User: The target is a DUF2188 domain-containing protein from Gammaproteobacteria: MKASQTYQCIVKFDGAGFWTNTIQKQRATCTWSDKVAASRLAERLFGEDNAYITRMPAQAGDHEKRVESRWELSCGNPKEVACDG
The starting binder is a nanobody: QVQLVETGGGLVQPGGSLRLSCTASGFALSEGATNWVRQAPGKGLEWLSGISGRQGYTSYADSVKGRFTISRDNAKNTLYLQMNSLQPDDTAVYFCARYVSPDGYYYYDGRGYWGQGTQVTVSS

Structure prediction before any mutation:
Amino acid sequence: MKASQTYQCIVKFDGAGFWTNTIQKQRATCTWSDKVAASRLAERLFGEDNAYITRMPAQAGDHEKRVESRWELSCGNPKEVACDG
Amino acid sequence: QVQLVETGGGLVQPGGSLRLSCTASGFALSEGATNWVRQAPGKGLEWLSGISGRQGYTSYADSVKGRFTISRDNAKNTLYLQMNSLQPDDTAVYFCARYVSPDGYYYYDGRGYWGQGTQVTVSS
Repeated sequence: MKASQTYQCIVKFDGAGFWTNTIQKQRATCTWSDKVAASRLAERLFGEDNAYITRMPAQAGDHEKRVESRWELSCGNPKEVACDG
Repeated sequence: QVQLVETGGGLVQPGGSLRLSCTASGFALSEGATNWVRQAPGKGLEWLSGISGRQGYTSYADSVKGRFTISRDNAKNTLYLQMNSLQPDDTAVYFCARYVSPDGYYYYDGRGYWGQGTQVTVSS
């Protein structure tokens, strides 16, 4: 089994909600939770039961761009590590 | 058990000020955005302001920008709305809420929570 694919997700607060960056032409939103927005994007990329997110450290410049949080989106069922088929 | 309780409403004269409080239990305000909304007599809900969970970024509706200030005390798990320059049109029941707006992708995600509301009446 090859290594699982991962993506770097940025969640910003804009107006009345949270927005992710665009990954694989997908984007997600949530009105109240940055974590939920990131989870929704991961689920669109990998499927509901296969998507995981991990909180990542803040980076310089995040505050000026209203970045609420950063996440690594990954595919992995602990028993099965397969997201391409 | 998620609960939101608003206090601080009352009767004020035009031009006056009030500070509303909203105490949350069952979740930490720092874990998600929380909002103030109001409902004037005979009208629908109007979103006023929100604050993000982790970083505390704020947003305001144009109708209250410059007059209202949202803030939060994480140690008390309490959200505030400072309302200045109040006018009769600000008369409404004010709610704090984890408001989930209709979203084509995520409307069904929301378990919206709000309190019982606190009445603000602005009258001469």
Where do they meet?

Reply: The binder's CDR2 loop lies against target strand residues F13, F18 and E68. CDR1 meets target F18 and W32, while CDR3 follows the target loop from T29 to W32. Numbering is sequential along each chain. All structures and outcomes here come from computed predictions, not from measurements.

User: What does S to G at position 101 do?

Reply: Binder S101, in CDR3, only grazes target T31. The predicted effect is neutral, so the starting design remains the baseline, the design to beat. Glycine makes no lasting contact, suggesting that the serine side chain contributes little here.

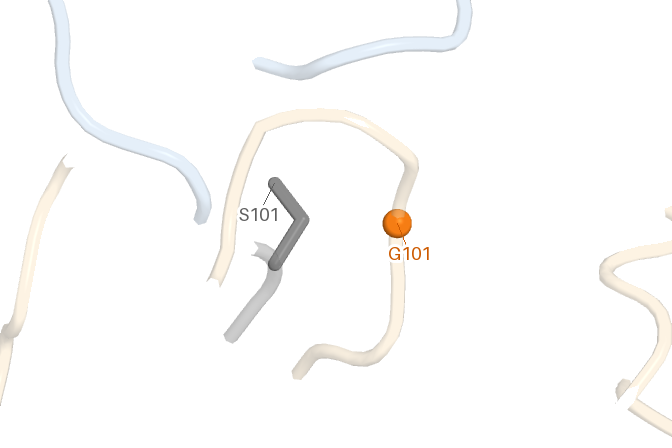
S to G at position 101, with the old binder overlaid on the new pose, old in gray and new in orange; no target residue, otherwise blue, is near enough to appear. Each close-up shows one of several predicted models, with close polar atoms joined by dashes; the discussion ignores those that don't recur across predictions.

User: What about E to D at position 31 with R to Y at position 54?

Reply: Binder E31, in CDR1, has no stable contact. R54, in CDR2, forms a salt bridge with target D34, touches target R55 and bonds to E68 through its backbone. This candidate is expected to hurt. It cannot be placed reliably, so the cause is unclear.

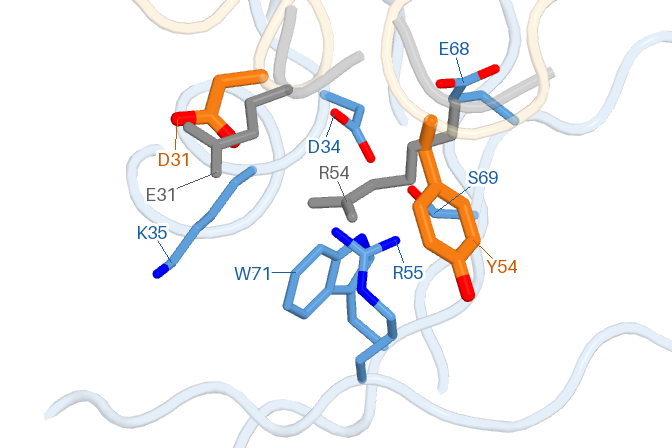
E to D at position 31 and R to Y at position 54, near target D34, R55 and E68.

User: And S to Y at position 52 with R to K at position 54?

Reply: Binder S52, in CDR2, nestles against target F13 and F18 and hydrogen-bonds to E68, while R54 pairs with target D34. Predicted affinity falls sharply, and no dependable pose emerges. Lysine keeps the positive charge, making the bulky tyrosine the likelier problem.

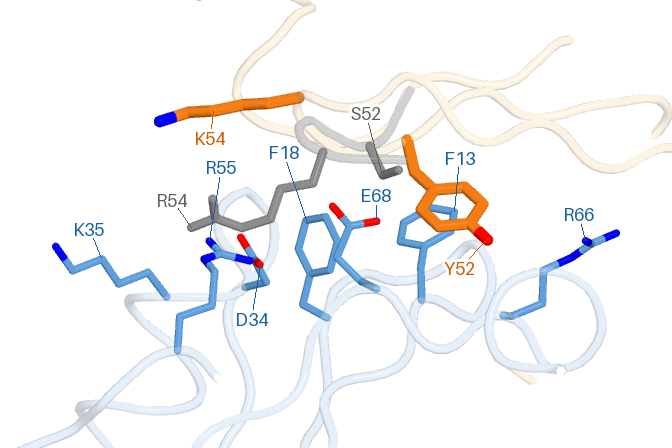
S to Y at position 52 and R to K at position 54, near target F13, F18, D34 and E68.

User: What does S to Y at position 52 do alone?

Reply: It removes the same serine from beside target F13, F18 and E68, and is predicted to diminish binding greatly. The pose is again uncertain, but tyrosine alone suffices for a large loss, probably because its ring cannot fit where the small hydroxyl sits.

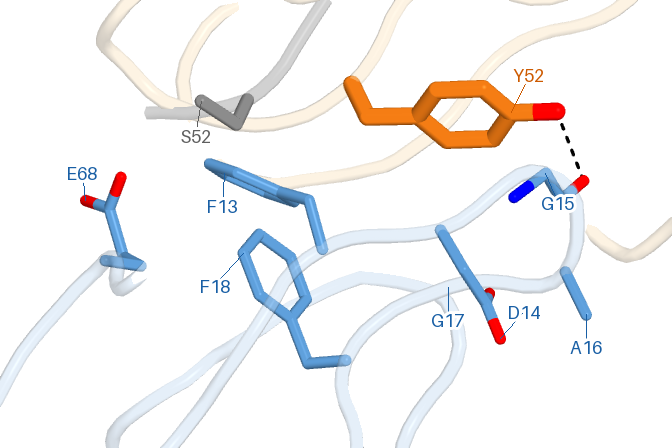
S to Y at position 52, with target F13, F18 and E68.

User: How about Y to E at position 105?

Reply: Binder Y105, in CDR3, has no consistent target partner. Predicted affinity is essentially unchanged, and the baseline stays. Glutamate finds no partner either, which may explain why such different chemistry is tolerated.

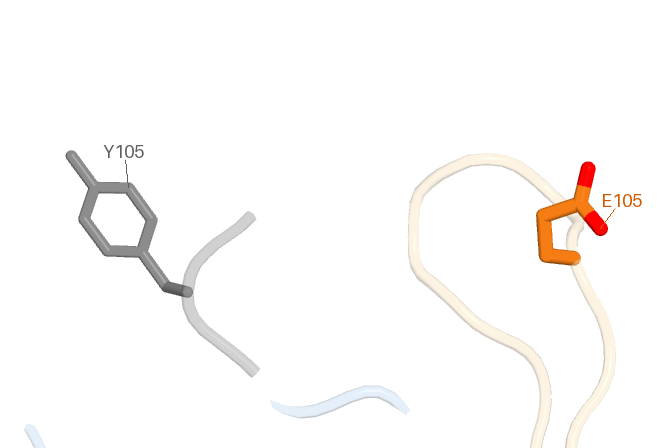
Y to E at position 105, with the old binder overlaid on the new pose and no target residue close enough to draw.

User: What about Q to R at position 55 with Y to F at position 57?

Reply: In CDR2, binder Q55 touches and hydrogen-bonds to target E68. Y57 rests against target F13, H63, R66 and V67, bonding to the V67 backbone. The pair is predicted to stabilize the complex and becomes the baseline.

Binder F57 keeps the ring's neighbors without the hydroxyl bond, and binder R55 still lies against E68, bonding through its own backbone. Binder A33 gains target F13 and Y106 gains target A16, although R54 loses its salt bridge. Better nonpolar packing may be responsible, but neither replacement can be credited alone.

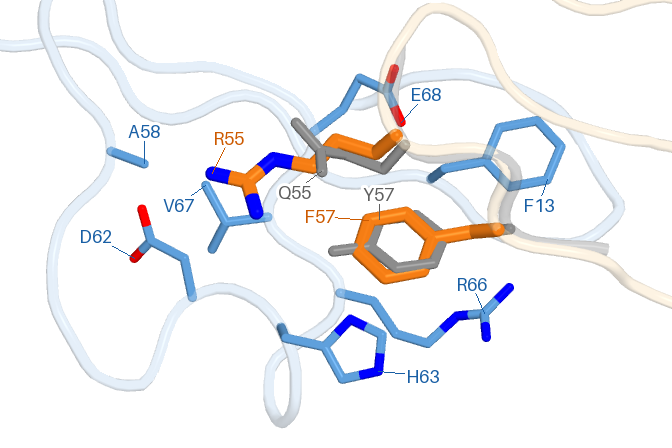
Q to R at position 55 and Y to F at position 57, with target F13, H63, R66, V67 and E68.

User: What happens with A to V at position 33?

Reply: Binder A33, in CDR1, sits among target F13, F18 and W32 and shares a backbone hydrogen bond with W32. The predicted effect is strongly negative. There is no trustworthy pose, but branched valine plausibly crowds this aromatic cluster.

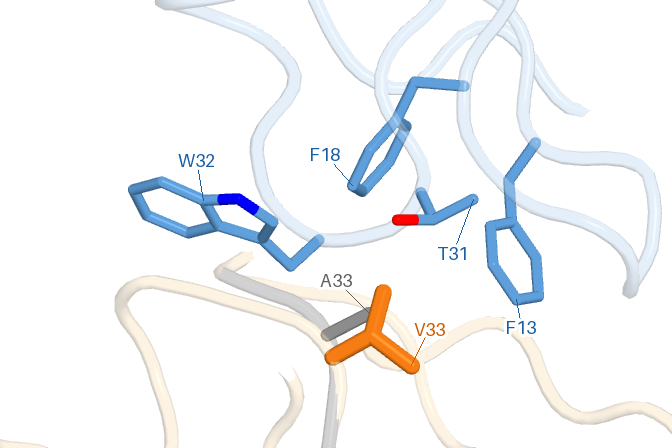
A to V at position 33, among target F13, F18, T31 and W32.

User: And F to V at position 57?

Reply: Binder F57 spans target F13, H63, R66 and V67. The replacement is expected to hurt badly and leaves the binder's placement uncertain. Being nonpolar seems insufficient here, since valine lacks the reach and flat face that phenylalanine and tyrosine share.

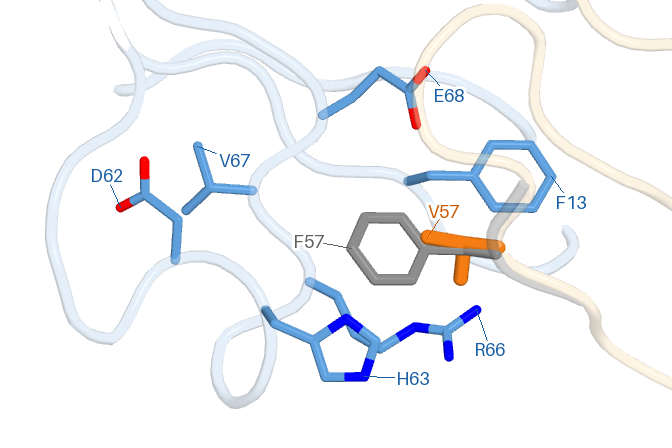
F to V at position 57, overlaid on the earlier pose beside target F13, H63, R66 and V67.

User: How does A to G at position 33 fare?

Reply: Binder A33 touches three target aromatics, F13, F18 and W32. Predicted affinity falls. Glycine keeps the backbone bond to W32 but loses the packing, and binder Y106 leaves target A16. Taken with valine, this suggests that a single methyl group fits the space.

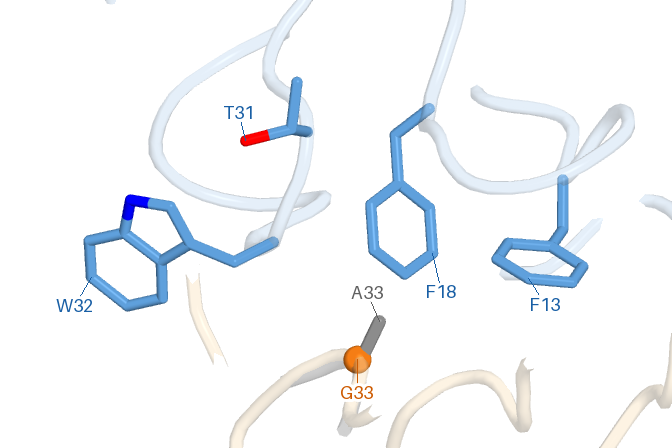
A to G at position 33, with target F13, F18 and W32.

User: What about R to Y at position 98?

Reply: Binder R98, in CDR3, leans on target W32. This candidate is predicted to destabilize the complex. Tyrosine also reaches W32, but binder G53 loses its backbone bond to target E68. Arginine may offer a cation–pi attraction to the tryptophan ring that neutral tyrosine cannot.

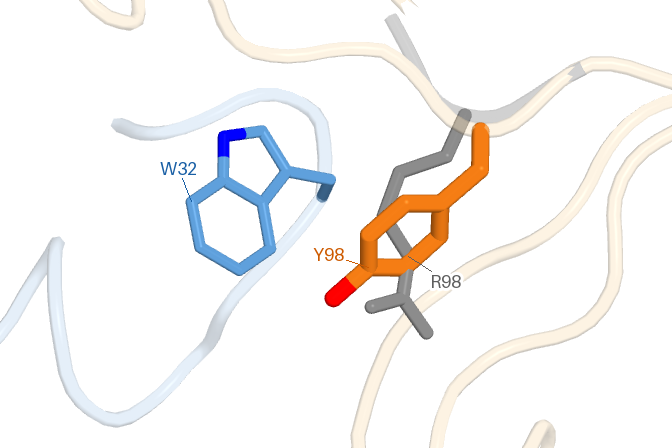
R to Y at position 98, beside target W32.

User: And G to Y at position 56 with Y to L at position 105?

Reply: In this baseline, binder G56 in CDR2 brushes target E68, and Y105 brushes target T31. The predicted effect is negative, with no reliable pose. CDR2 may need glycine's backbone freedom, though the two replacements cannot be separated.

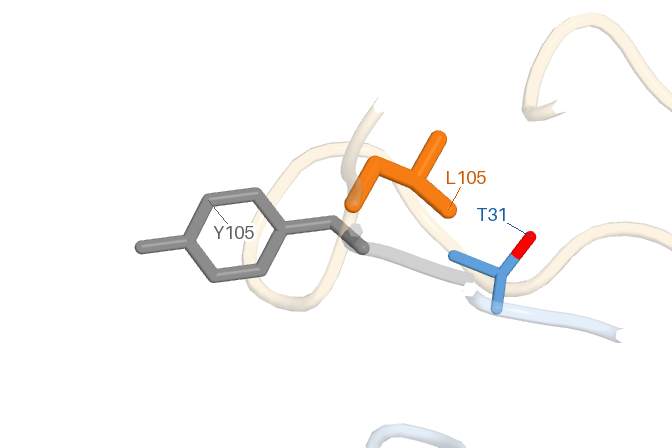
Y to L at position 105, near target T31.

User: What comes of R to H at position 54 with R to Y at position 55?

Reply: Both binder arginines bond to target E68 through their backbones, and R54 sits near the like charge of target R55. Predicted affinity drops steeply. No convincing placement results, so it is only a guess that two rings fit this turn less well than flexible chains.

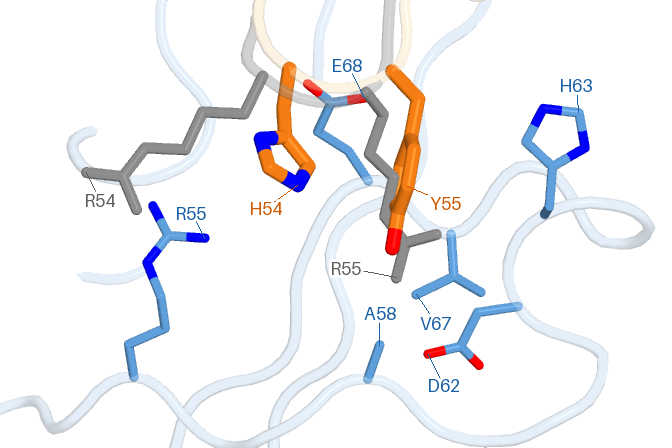
R to H at position 54 and R to Y at position 55, near target R55, V67 and E68.

User: What does Y to F at position 99 do?

Reply: Binder Y99, in CDR3, bonds to target T31 through its backbone. The replacement is predicted to boost binding and joins the baseline. F99 keeps that bond, while binder D103 gains hydrogen bonds to target T29 and contact with R40. Removing the hydroxyl may let the loop settle differently, as the contacts of F99 itself do not explain the gain.

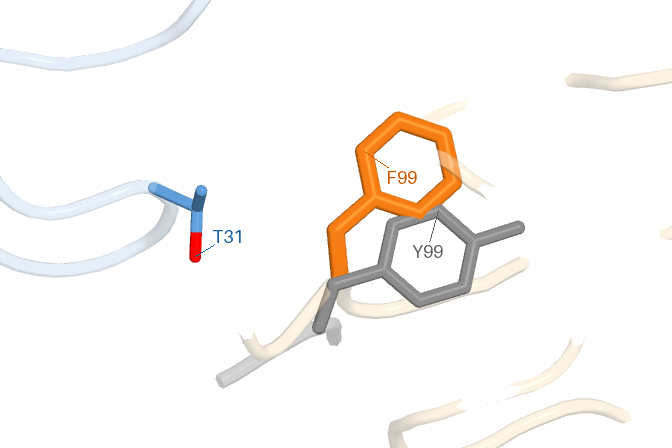
Y to F at position 99, beside target T31.

User: How about R to G at position 55 with S to P at position 101?

Reply: Binder R55 now bonds to the target V67 backbone as well as engaging E68, and S101 skims target T31. The pair is predicted to destabilize the complex severely. G55 retains only the backbone bond to E68. P101 presses on T31, but binder D103 loses its bonds to target T29 and a salt bridge with R44. Either the missing arginine or a CDR3 stiffened by proline could contribute.

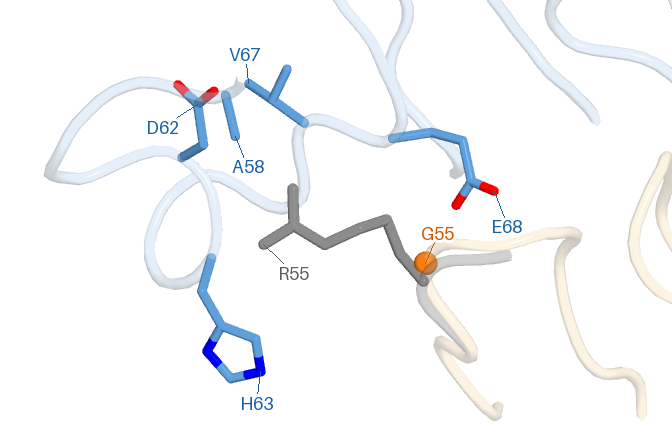
R to G at position 55, near target D62, H63, V67 and E68.

User: And E to G at position 31 with R to S at position 55?

Reply: Binder E31 lightly touches target W32, S33 and D34, while binder R55 engages target V67 and E68. This candidate is expected to hurt greatly. G31 still grazes W32 and S33. S55 hydrogen-bonds to E68 but loses the packing there and the V67 bond. Both candidates that shorten position 55 fare poorly, hinting that length matters, though neither isolates it.

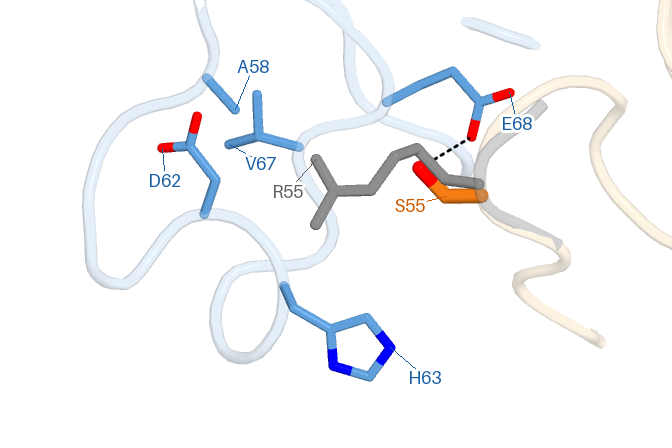
R to S at position 55, near target D62, H63, V67 and E68.

User: What about V to F at position 100?

Reply: Binder V100, in CDR3, only just reaches target T31 and W32 in this baseline. Predicted affinity rises, and the replacement is kept. F100 rests against W32, binder S101 gains a backbone bond to T31, and D103 meets target A28. The larger ring probably fills a gap beside the tryptophan and steadies the loop.

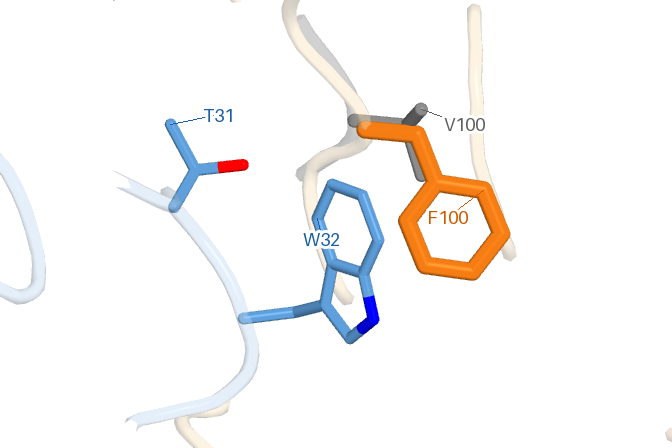
V to F at position 100, with target T31 and W32.

User: Which design comes out best overall?

Reply: The one combining Q to R at position 55, Y to F at position 57, Y to F at position 99 and V to F at position 100. Its interface is confidently modelled, and its predicted binding is far better than the starting design's.
Its sequence is: QVQLVETGGGLVQPGGSLRLSCTASGFALSEGATNWVRQAPGKGLEWLSGISGRRGFTSYADSVKGRFTISRDNAKNTLYLQMNSLQPDDTAVYFCARFFSPDGYYYYDGRGYWGQGTQVTVSS

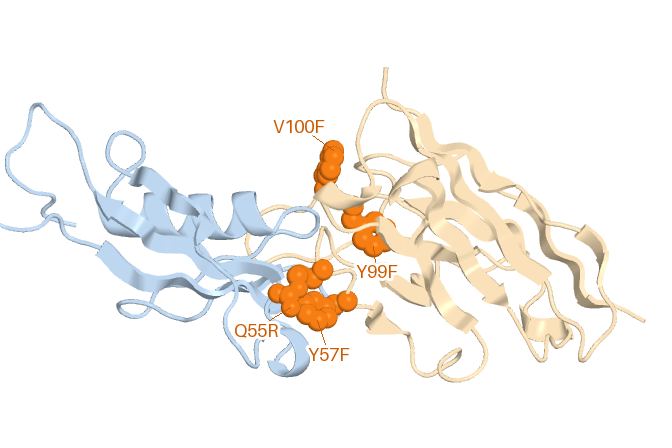
The whole final complex, with the target pale blue, the binder pale orange and side chains that differ from the start as orange spheres.

User: What does this target want from a binder?

Reply: The predictions favor closely sized side chains around target F13, F18 and W32. That means alanine at binder position 33, a small serine at 52, an aromatic ring at 57, and arginine at 98 with phenylalanine at 100 beside W32.

Polar contacts flank this patch. The backbone of binder positions 53 to 55 holds target E68, with a long, flexible residue such as arginine apparently preferred at 55. CDR3 bonds to target T29 and T31, with phenylalanine favored over tyrosine at 99 and binder D103 pairing with target R44.

The predictions argue against extra bulk at 33 or 52, glycine at 33, valine at 57 and tyrosine at 98. More tentatively, because the evidence comes from paired replacements, they also discourage rings at 54 to 56 and short side chains at 55.